# Reading a Nanobody Interface: Acids, Aromatics and a Long Loop

How does a binder grip a surface that mixes negative charge, exposed aromatic rings and polar strands? The target here is a DUF695 domain-containing protein from Bacteroidota, and the binder is a nanobody. Acidic side chains invite positive charge, the aromatic patches invite greasy contact, and the polar groups between them need hydrogen-bonding partners. One loop must meet all three demands at once. All structures and binding outcomes below are computed; none has been measured.

Target sequence: MAKARCFDIALIKFKEIQNRFPHLIMTLDYDDEFVDLSMEIPKQSGIDFDICLNLQNEDELHIVTNYLWCQFFSAHSELLVEKFFESVVGLINGNYRILQYVRNDEVYKAFLQKPKDDNWETIYKGYQKIRMPWTTVKKNVIQNGKDSKLITIHKVNS

Starting binder sequence: QVQLQESGGGLVQAGGSLRLSCAASGSSISTYAMGWYRQAPGKQRELVAHSRDEDFLSYADSVKGRFTISRDNAKNTVYLQMNSLKPEDTAVYYCNAMVERRRFGPKDYWGQGTQVTVSS

Predicted starting complex, target first:
Amino acid sequence: MAKARCFDIALIKFKEIQNRFPHLIMTLDYDDEFVDLSMEIPKQSGIDFDICLNLQNEDELHIVTNYLWCQFFSAHSELLVEKFFESVVGLINGNYRILQYVRNDEVYKAFLQKPKDDNWETIYKGYQKIRMPWTTVKKNVIQNGKDSKLITIHKVNS
Amino acid sequence: QVQLQESGGGLVQAGGSLRLSCAASGSSISTYAMGWYRQAPGKQRELVAHSRDEDFLSYADSVKGRFTISRDNAKNTVYLQMNSLKPEDTAVYYCNAMVERRRFGPKDYWGQGTQVTVSS
């Protein structure tokens, strides 16, 4: 019962995303051998990078990009489903951004951010590994409809 | 496909230590990125520590310097050594195996979780 509900919730939200952007190619897949439901939004006119959405393990909503992998636990929570939906819409329309922290040419953490006043609010934190204990840190901003920017900052404490 | 079973959780005093283990079966952990996540009641599940392989480790800022992920490919087991525990570390801890797929992004496999409770 609860598991079937999460599938229905995800399907409704994926279709709402399709309906919100009727000129974009978005392909639903019900037959993936590894996930319960997925939707691919490939790089295309109006979309600067691939976005894949999926429901895994019955109730986990995922947003997958080359720059950040977001996992929303779980689709039982109306608040988290709405956060997932708003995040997808925000990524597509360019209102949300991904901020990556890069050290030694490797991403070691990345944040999904929405606008808040004149600044950015982090709504999801993803962590990548680092190996080197001291290095220069750079920022990489990925935002649909805007050129990527690499900004050098000095090493952060610890 | 891969099945994960956590152990080592329990009740511990603040400042104490615990070692979590994650035994994998059905597949070798050498082909997966392995990780530990945690989820407190009413909160979003968050990454704690991640091991892409033996050389590429990462940690959440809140546990850096206190927690250590390690793996033993021969025993098909991943560990989380947790030192200097704080009440805010109280959560269910989940072992994760992730494989990148060519299409539709990564696939997660999860254990059932083990409760860690840190009392003051």

Residues are numbered sequentially along each chain. On the target, D32, E40 and E60 supply negative charge, F34, W69, F73 and Y127 supply aromatic surface, and Q56 and N57 offer polar groups. The binder reaches most of these through CDR3, with R101 and R103 forming salt bridges to D32 and E40. CDR2 and part of the framework cover the region around Y127, Q128 and K129. Each variant below changes the template, meaning the best design so far.

## 1. F56N

F56 sits in the binder's CDR2, where its ring rests against the target's K129. The replacement F56N swaps that ring for a small polar amide. Pick the right word for the variant's predicted binding: stronger or weaker?

Neither; the model puts it about equal, and the template stays as it was. N56 still touches K129 and now hydrogen-bonds to it. Probably the polar contact makes up for the lost ring.

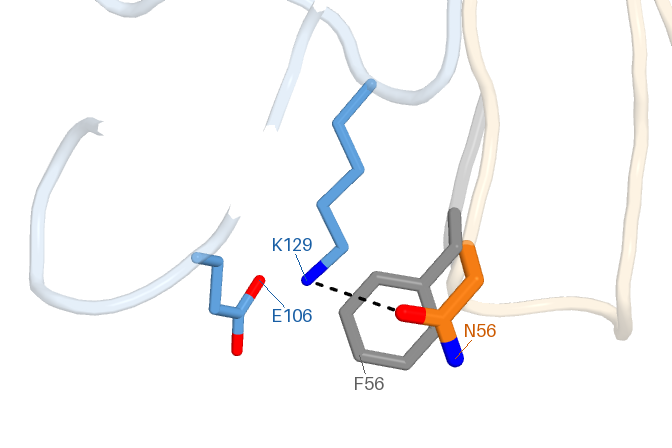
Close-up of F56N, with the old side chain in gray, the new one in orange and the target's E106 and K129 in blue. Dashes in these pictures mark polar contacts in a single prediction; some don't hold up in repeat predictions, and the text doesn't count them.

## 2. D55N

D55, also in CDR2, makes no lasting contact with the target. D55N removes its negative charge while keeping its size nearly the same. Classify the predicted effect on interface affinity: enhancing, neutral or detrimental?

Neutral. N55 makes no lasting contact either, so the template is kept. A residue that doesn't engage the target before or after the change plausibly has little to offer in this pose.

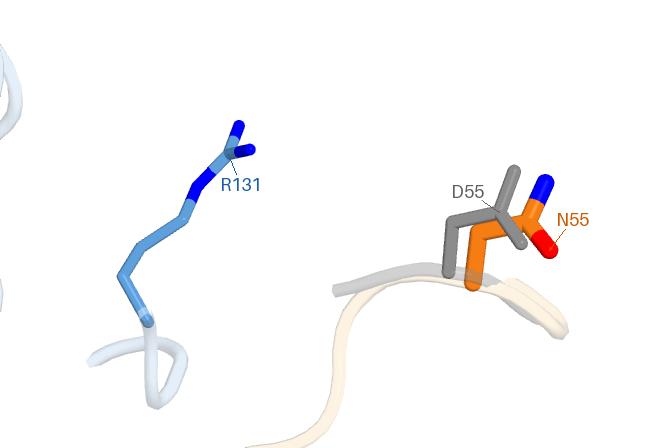
Close-up of D55N, with the target's R131.

## 3. R103G

R103 lies in CDR3 and forms a salt bridge with the target's E40. R103G removes the whole side chain. If you tried it in the binder, what outcome for binding would you anticipate?

Essentially no change, according to the prediction, and the template carries on unaltered. G103 has no firm contact, and the backbone hydrogen bond from neighboring F104 to N54 disappears as well. The lost contacts would suggest a penalty, so they don't explain this result.

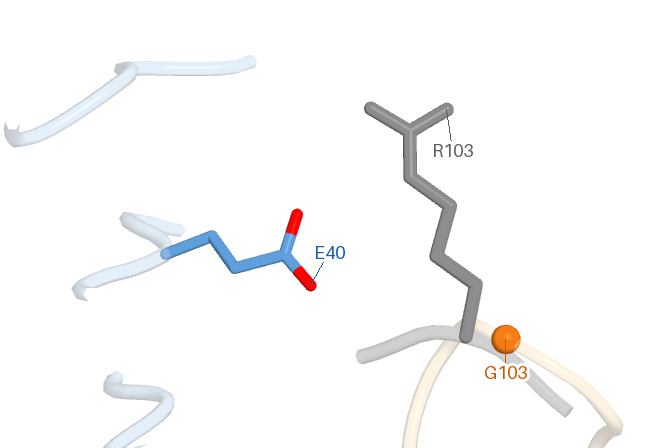
Close-up of R103G, with the target's E40.

## 4. R52V

R52 is a CDR2 arginine with no settled contact in the template. R52V replaces its long, charged side chain with a short, greasy one. Does this do anything to predicted binding at all?

Yes, it weakens it, so the template is retained. The model gives no reliable placement for this variant, which leaves no new contacts to read. One possible reason is the loss of positive charge near the target's acidic E106.

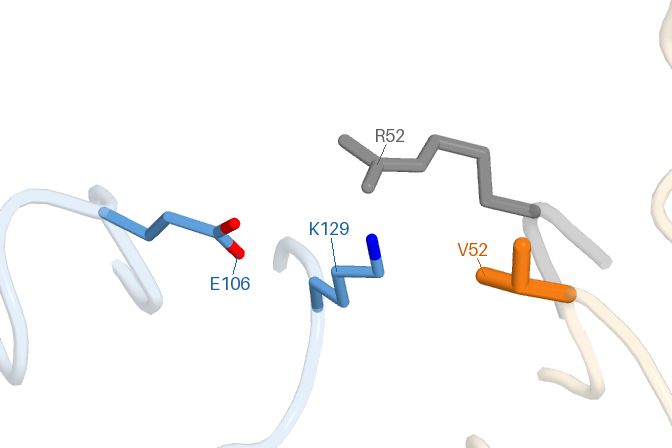
Close-up of R52V, with the target's E106 and K129.

## 5. L57Y

L57, in CDR2, only grazes the target's K129 and I130. L57Y brings in a larger aromatic ring with a hydroxyl group. Would you kindly say whether the variant looks like a gain or a loss for predicted binding?

Seemingly neither; a wash. The template doesn't change. The contact recorded for Y57 is a hydrogen bond between its backbone and that of I130, not one made by the new ring. That may be why the added aromatic surface brings no visible benefit.

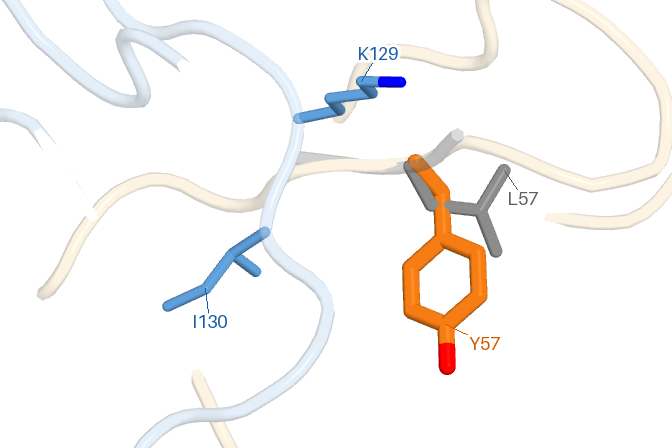
Close-up of L57Y, with the target's K129 and I130.

## 6. Y109Q

Y109 sits near the end of CDR3 and makes only slight contact with the target's F34. Y109Q trades its aromatic ring for a polar amide. Would you expect this to help the binder engage the target?

No, the prediction is that it hinders engagement, and the template stands. The variant has no trustworthy pose, and the old contact was too slight to account for the decline. The contacts leave this result unexplained.

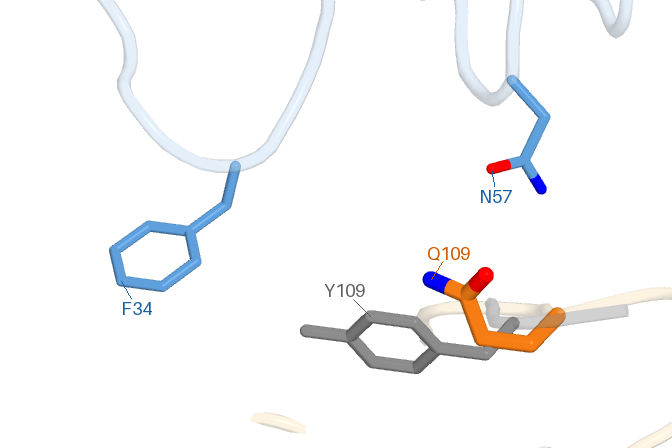
Close-up of Y109Q, with the target's F34 and N57.

## 7. D108E

D108 is in the heart of the CDR3 contact. Its backbone hydrogen-bonds to the target's Q56 and N57, while its side chain hydrogen-bonds to Q71 and lies against W69. It also sits close to E60, which carries the same negative charge. D108E keeps the charge and lengthens the side chain. Is predicted binding stronger or weaker?

Weaker, so D108 remains in the template. No dependable pose is available to show where E108 goes. A likely reason is that the extra length fits poorly while the negative charge near E60 remains.

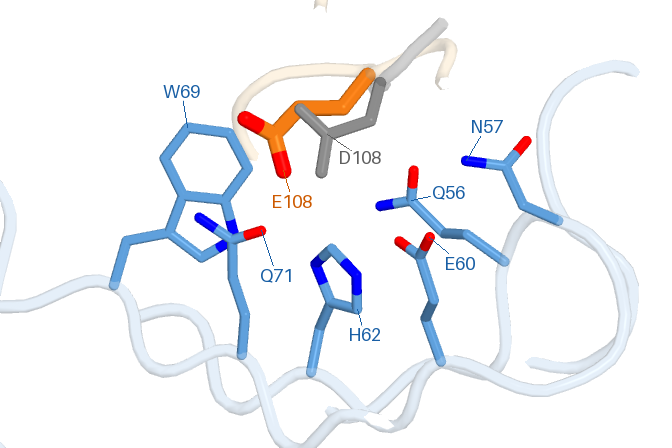
Close-up of D108E, with the target's Q56, N57, E60, H62, W69 and Q71.

## 8. D108I

The same position now receives a different replacement. D108I gives up the charge, and with it the side chain's hydrogen bond to Q71, for a branched, greasy side chain. Would you classify the predicted effect as enhancing, neutral or detrimental?

Enhancing, and I108 enters the template. The backbone hydrogen bonds to Q56 and N57 survive, and the new side chain nestles against H62 and W69. Elsewhere, the binder's Q44 now touches L80. The gain plausibly comes from replacing a charge that E60 would repel with a greasy group that suits W69.

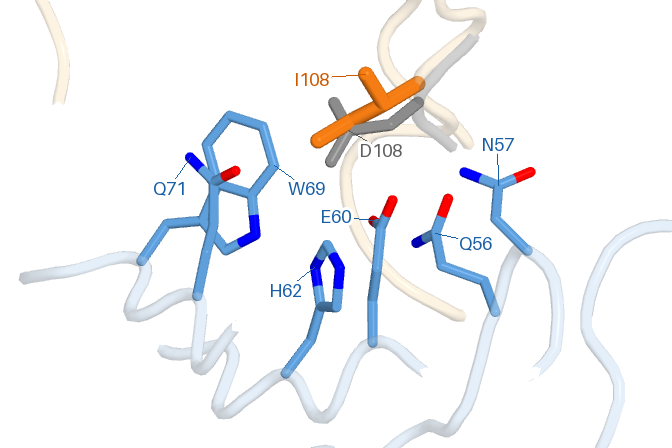
Close-up of D108I, with the target's Q56, N57, E60, H62, W69 and Q71.

## 9. F104G

F104, in CDR3, lays its ring among the target's D32, S38, E40 and C52, and its backbone hydrogen-bonds to N54. F104G deletes the ring. What outcome for binding would you anticipate?

An improvement, the model predicts, and G104 joins the template. The backbone hydrogen bond to N54 remains, and the binder's R101 now also touches V35. Perhaps the greasy ring was poorly matched to surroundings that are largely polar or acidic.

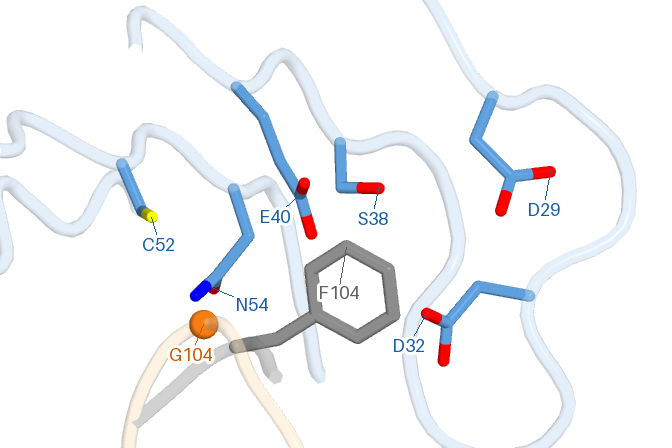
Close-up of F104G, with the target's D29, D32, S38, E40, C52 and N54.

## 10. S58D

S58, in CDR2, uses its side chain to hydrogen-bond to the backbone of the target's Q128, and it also touches Q128 and K129. S58D introduces a negative charge. Does it do anything to predicted binding?

Not really; it's neutral, and S58 stays in the template. D58 hydrogen-bonds to Y127 instead and lies against Y127 and K129. One polar contact seems to have been exchanged for another.

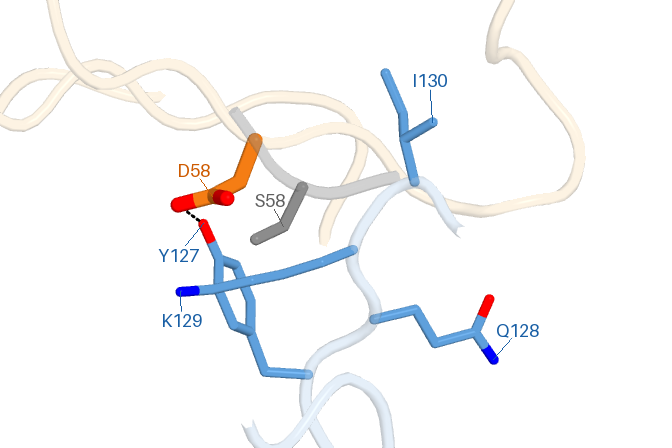
Close-up of S58D, with the target's Y127, Q128, K129 and I130.

## 11. K107R

K107, in CDR3, rests on the target's F34 and hydrogen-bonds to N57. K107R keeps the positive charge but changes the shape and size of the group that carries it. In your view, is the variant a gain or a loss for predicted binding?

Seemingly a loss, so the template keeps its lysine. Yet R107 retains both contacts and adds a hydrogen bond to the backbone of F34. R101 does lose its touch on V35, but that alone is thin evidence, and the cause remains unclear.

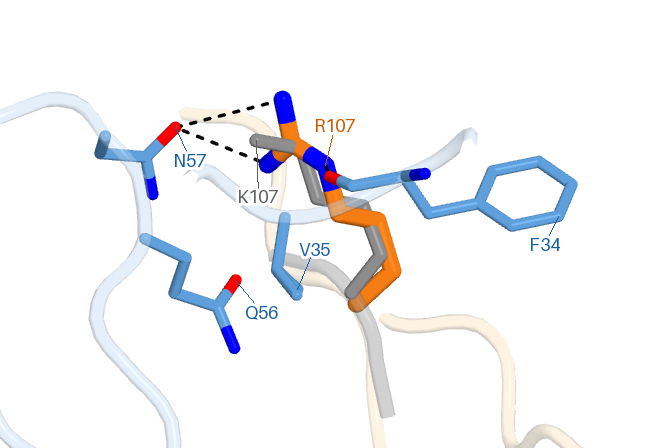
Close-up of K107R, with the target's F34, V35, Q56 and N57.

## 12. G105M

G105, in CDR3, has no side chain and only brushes the target's V64. G105M adds a long, flexible, greasy one. Would you expect it to help this binder engage the target?

Yes, it should help, and by a large predicted margin. M105 becomes part of the template. It settles against V35 and N54, while P106 gains contact with V64. R102 now forms salt bridges with D32 and E40, whereas R101 loses its own bridge to D32 and its touch on V35, and S58 no longer touches K129. The new greasy contact probably contributes, but the contacts can't separate its share from that of the rearranged arginines.

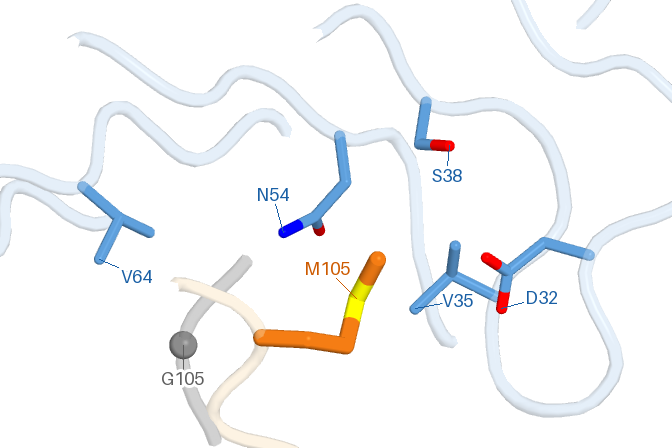
Close-up of G105M, with the target's D32, V35, S38, N54 and V64.

## 13. R102T

R102, in CDR3, now bridges the target's D32 and E40. R102T puts a short, uncharged side chain in its place. Pick the right word for predicted binding: stronger or weaker?

Weaker, and by a wide margin, so R102 stays in the template. T102 finds no firm contact. M105 comes to touch C52, but L47 loses its hold on Y127. The most likely reason is the loss of a positive charge that had two acidic partners.

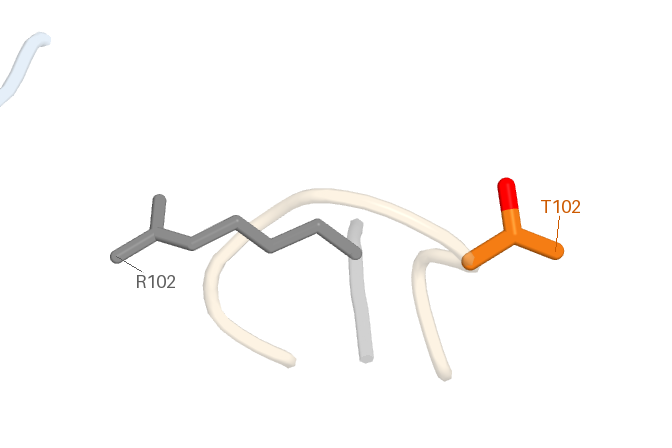
Close-up of R102T, with the old binder laid onto the new pose and no target residue close enough to be drawn.

## 14. K107T

K107 still rests on F34 and hydrogen-bonds to N57. K107T shortens the side chain and removes its charge. Classify the predicted effect on affinity: enhancing, neutral or detrimental?

Neutral, and the template is unchanged. T107 makes only faint contact with F34 and Q56. The lysine's contacts therefore seem to add little that the model counts as essential.

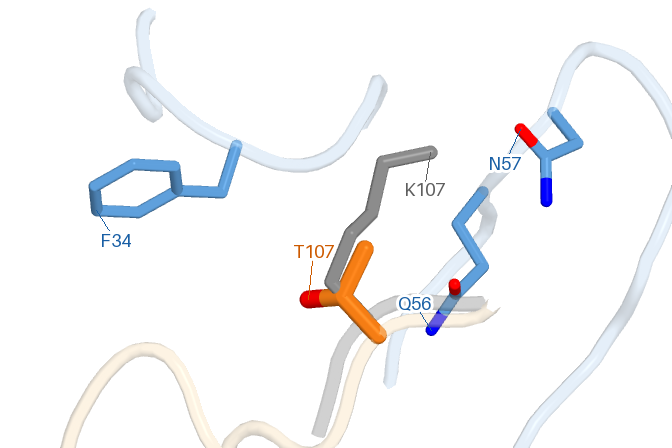
Close-up of K107T, with the target's F34, Q56 and N57.

## 15. S58W

S58 still hydrogen-bonds to the backbone of Q128 and touches that residue. S58W substitutes a large aromatic side chain. What outcome for binding would you anticipate?

A decline, by the model's estimate, so S58 is kept. W58 spreads over Y127, Q128 and K129, but the hydrogen bond is gone, and I108 loses contact with Q71. Broader aromatic contact apparently doesn't repay the lost polar one.

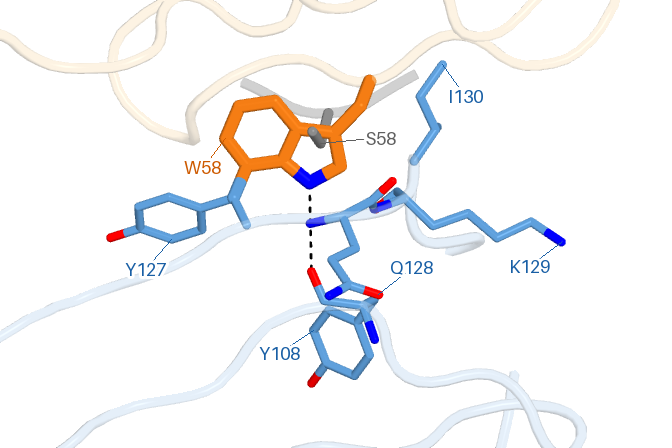
Close-up of S58W, with the target's Y108, Y127, Q128, K129 and I130.

## The design that emerges

The best design carries D108I, F104G and G105M together, and its predicted binding is far stronger than that of the starting binder.

Final binder sequence: QVQLQESGGGLVQAGGSLRLSCAASGSSISTYAMGWYRQAPGKQRELVAHSRDEDFLSYADSVKGRFTISRDNAKNTVYLQMNSLKPEDTAVYYCNAMVERRRGMPKIYWGQGTQVTVSS

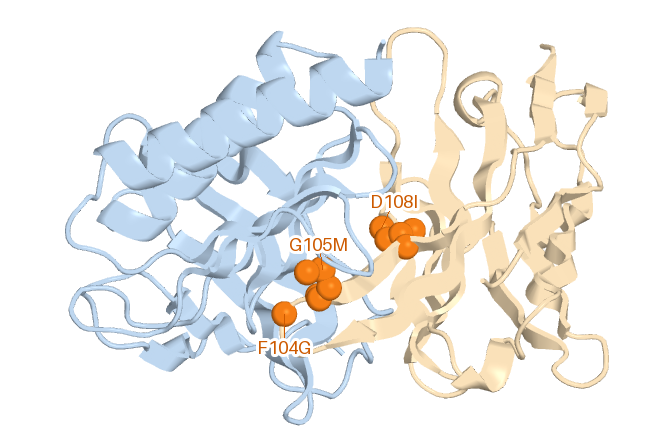
The whole final complex, with the target in pale blue, the binder in pale orange and the side chains that differ from the start as orange spheres.

## What this target wants from a binder

The predictions favor a CDR3 that divides its work. Position 102 wants a positive charge facing D32 and E40, and losing it costs the final design dearly. Position 105 favors a long, greasy side chain near V35, although its large gain arrived along with the new salt bridges of R102. Position 108 favors a greasy, branched side chain against H62 and W69; near E60, a negative charge is best avoided, and glutamate fares worse than aspartate. Position 104 does better without a bulky ring, provided its backbone can still reach N54.

Other positions call for restraint. At 58, a small polar or acidic side chain that can hydrogen-bond is preferred to tryptophan. At 107, lysine and threonine are about equal, while arginine is worse for reasons the contacts don't show. R52 and Y109 are best left alone on present evidence: valine and glutamine, respectively, weaken predicted binding there. R52 also forms a salt bridge with E106 in the final model.

Positions 55, 56 and 57 tolerate the replacements tried. So does 103, but glycine was tested there only in the starting design; in the final model R103 pairs with D50, so that tolerance may not carry over. The broader lesson is to match charge to the acids and greasy surface to W69 and V35, and not to assume that a bigger side chain, or a longer list of contacts, means stronger predicted binding.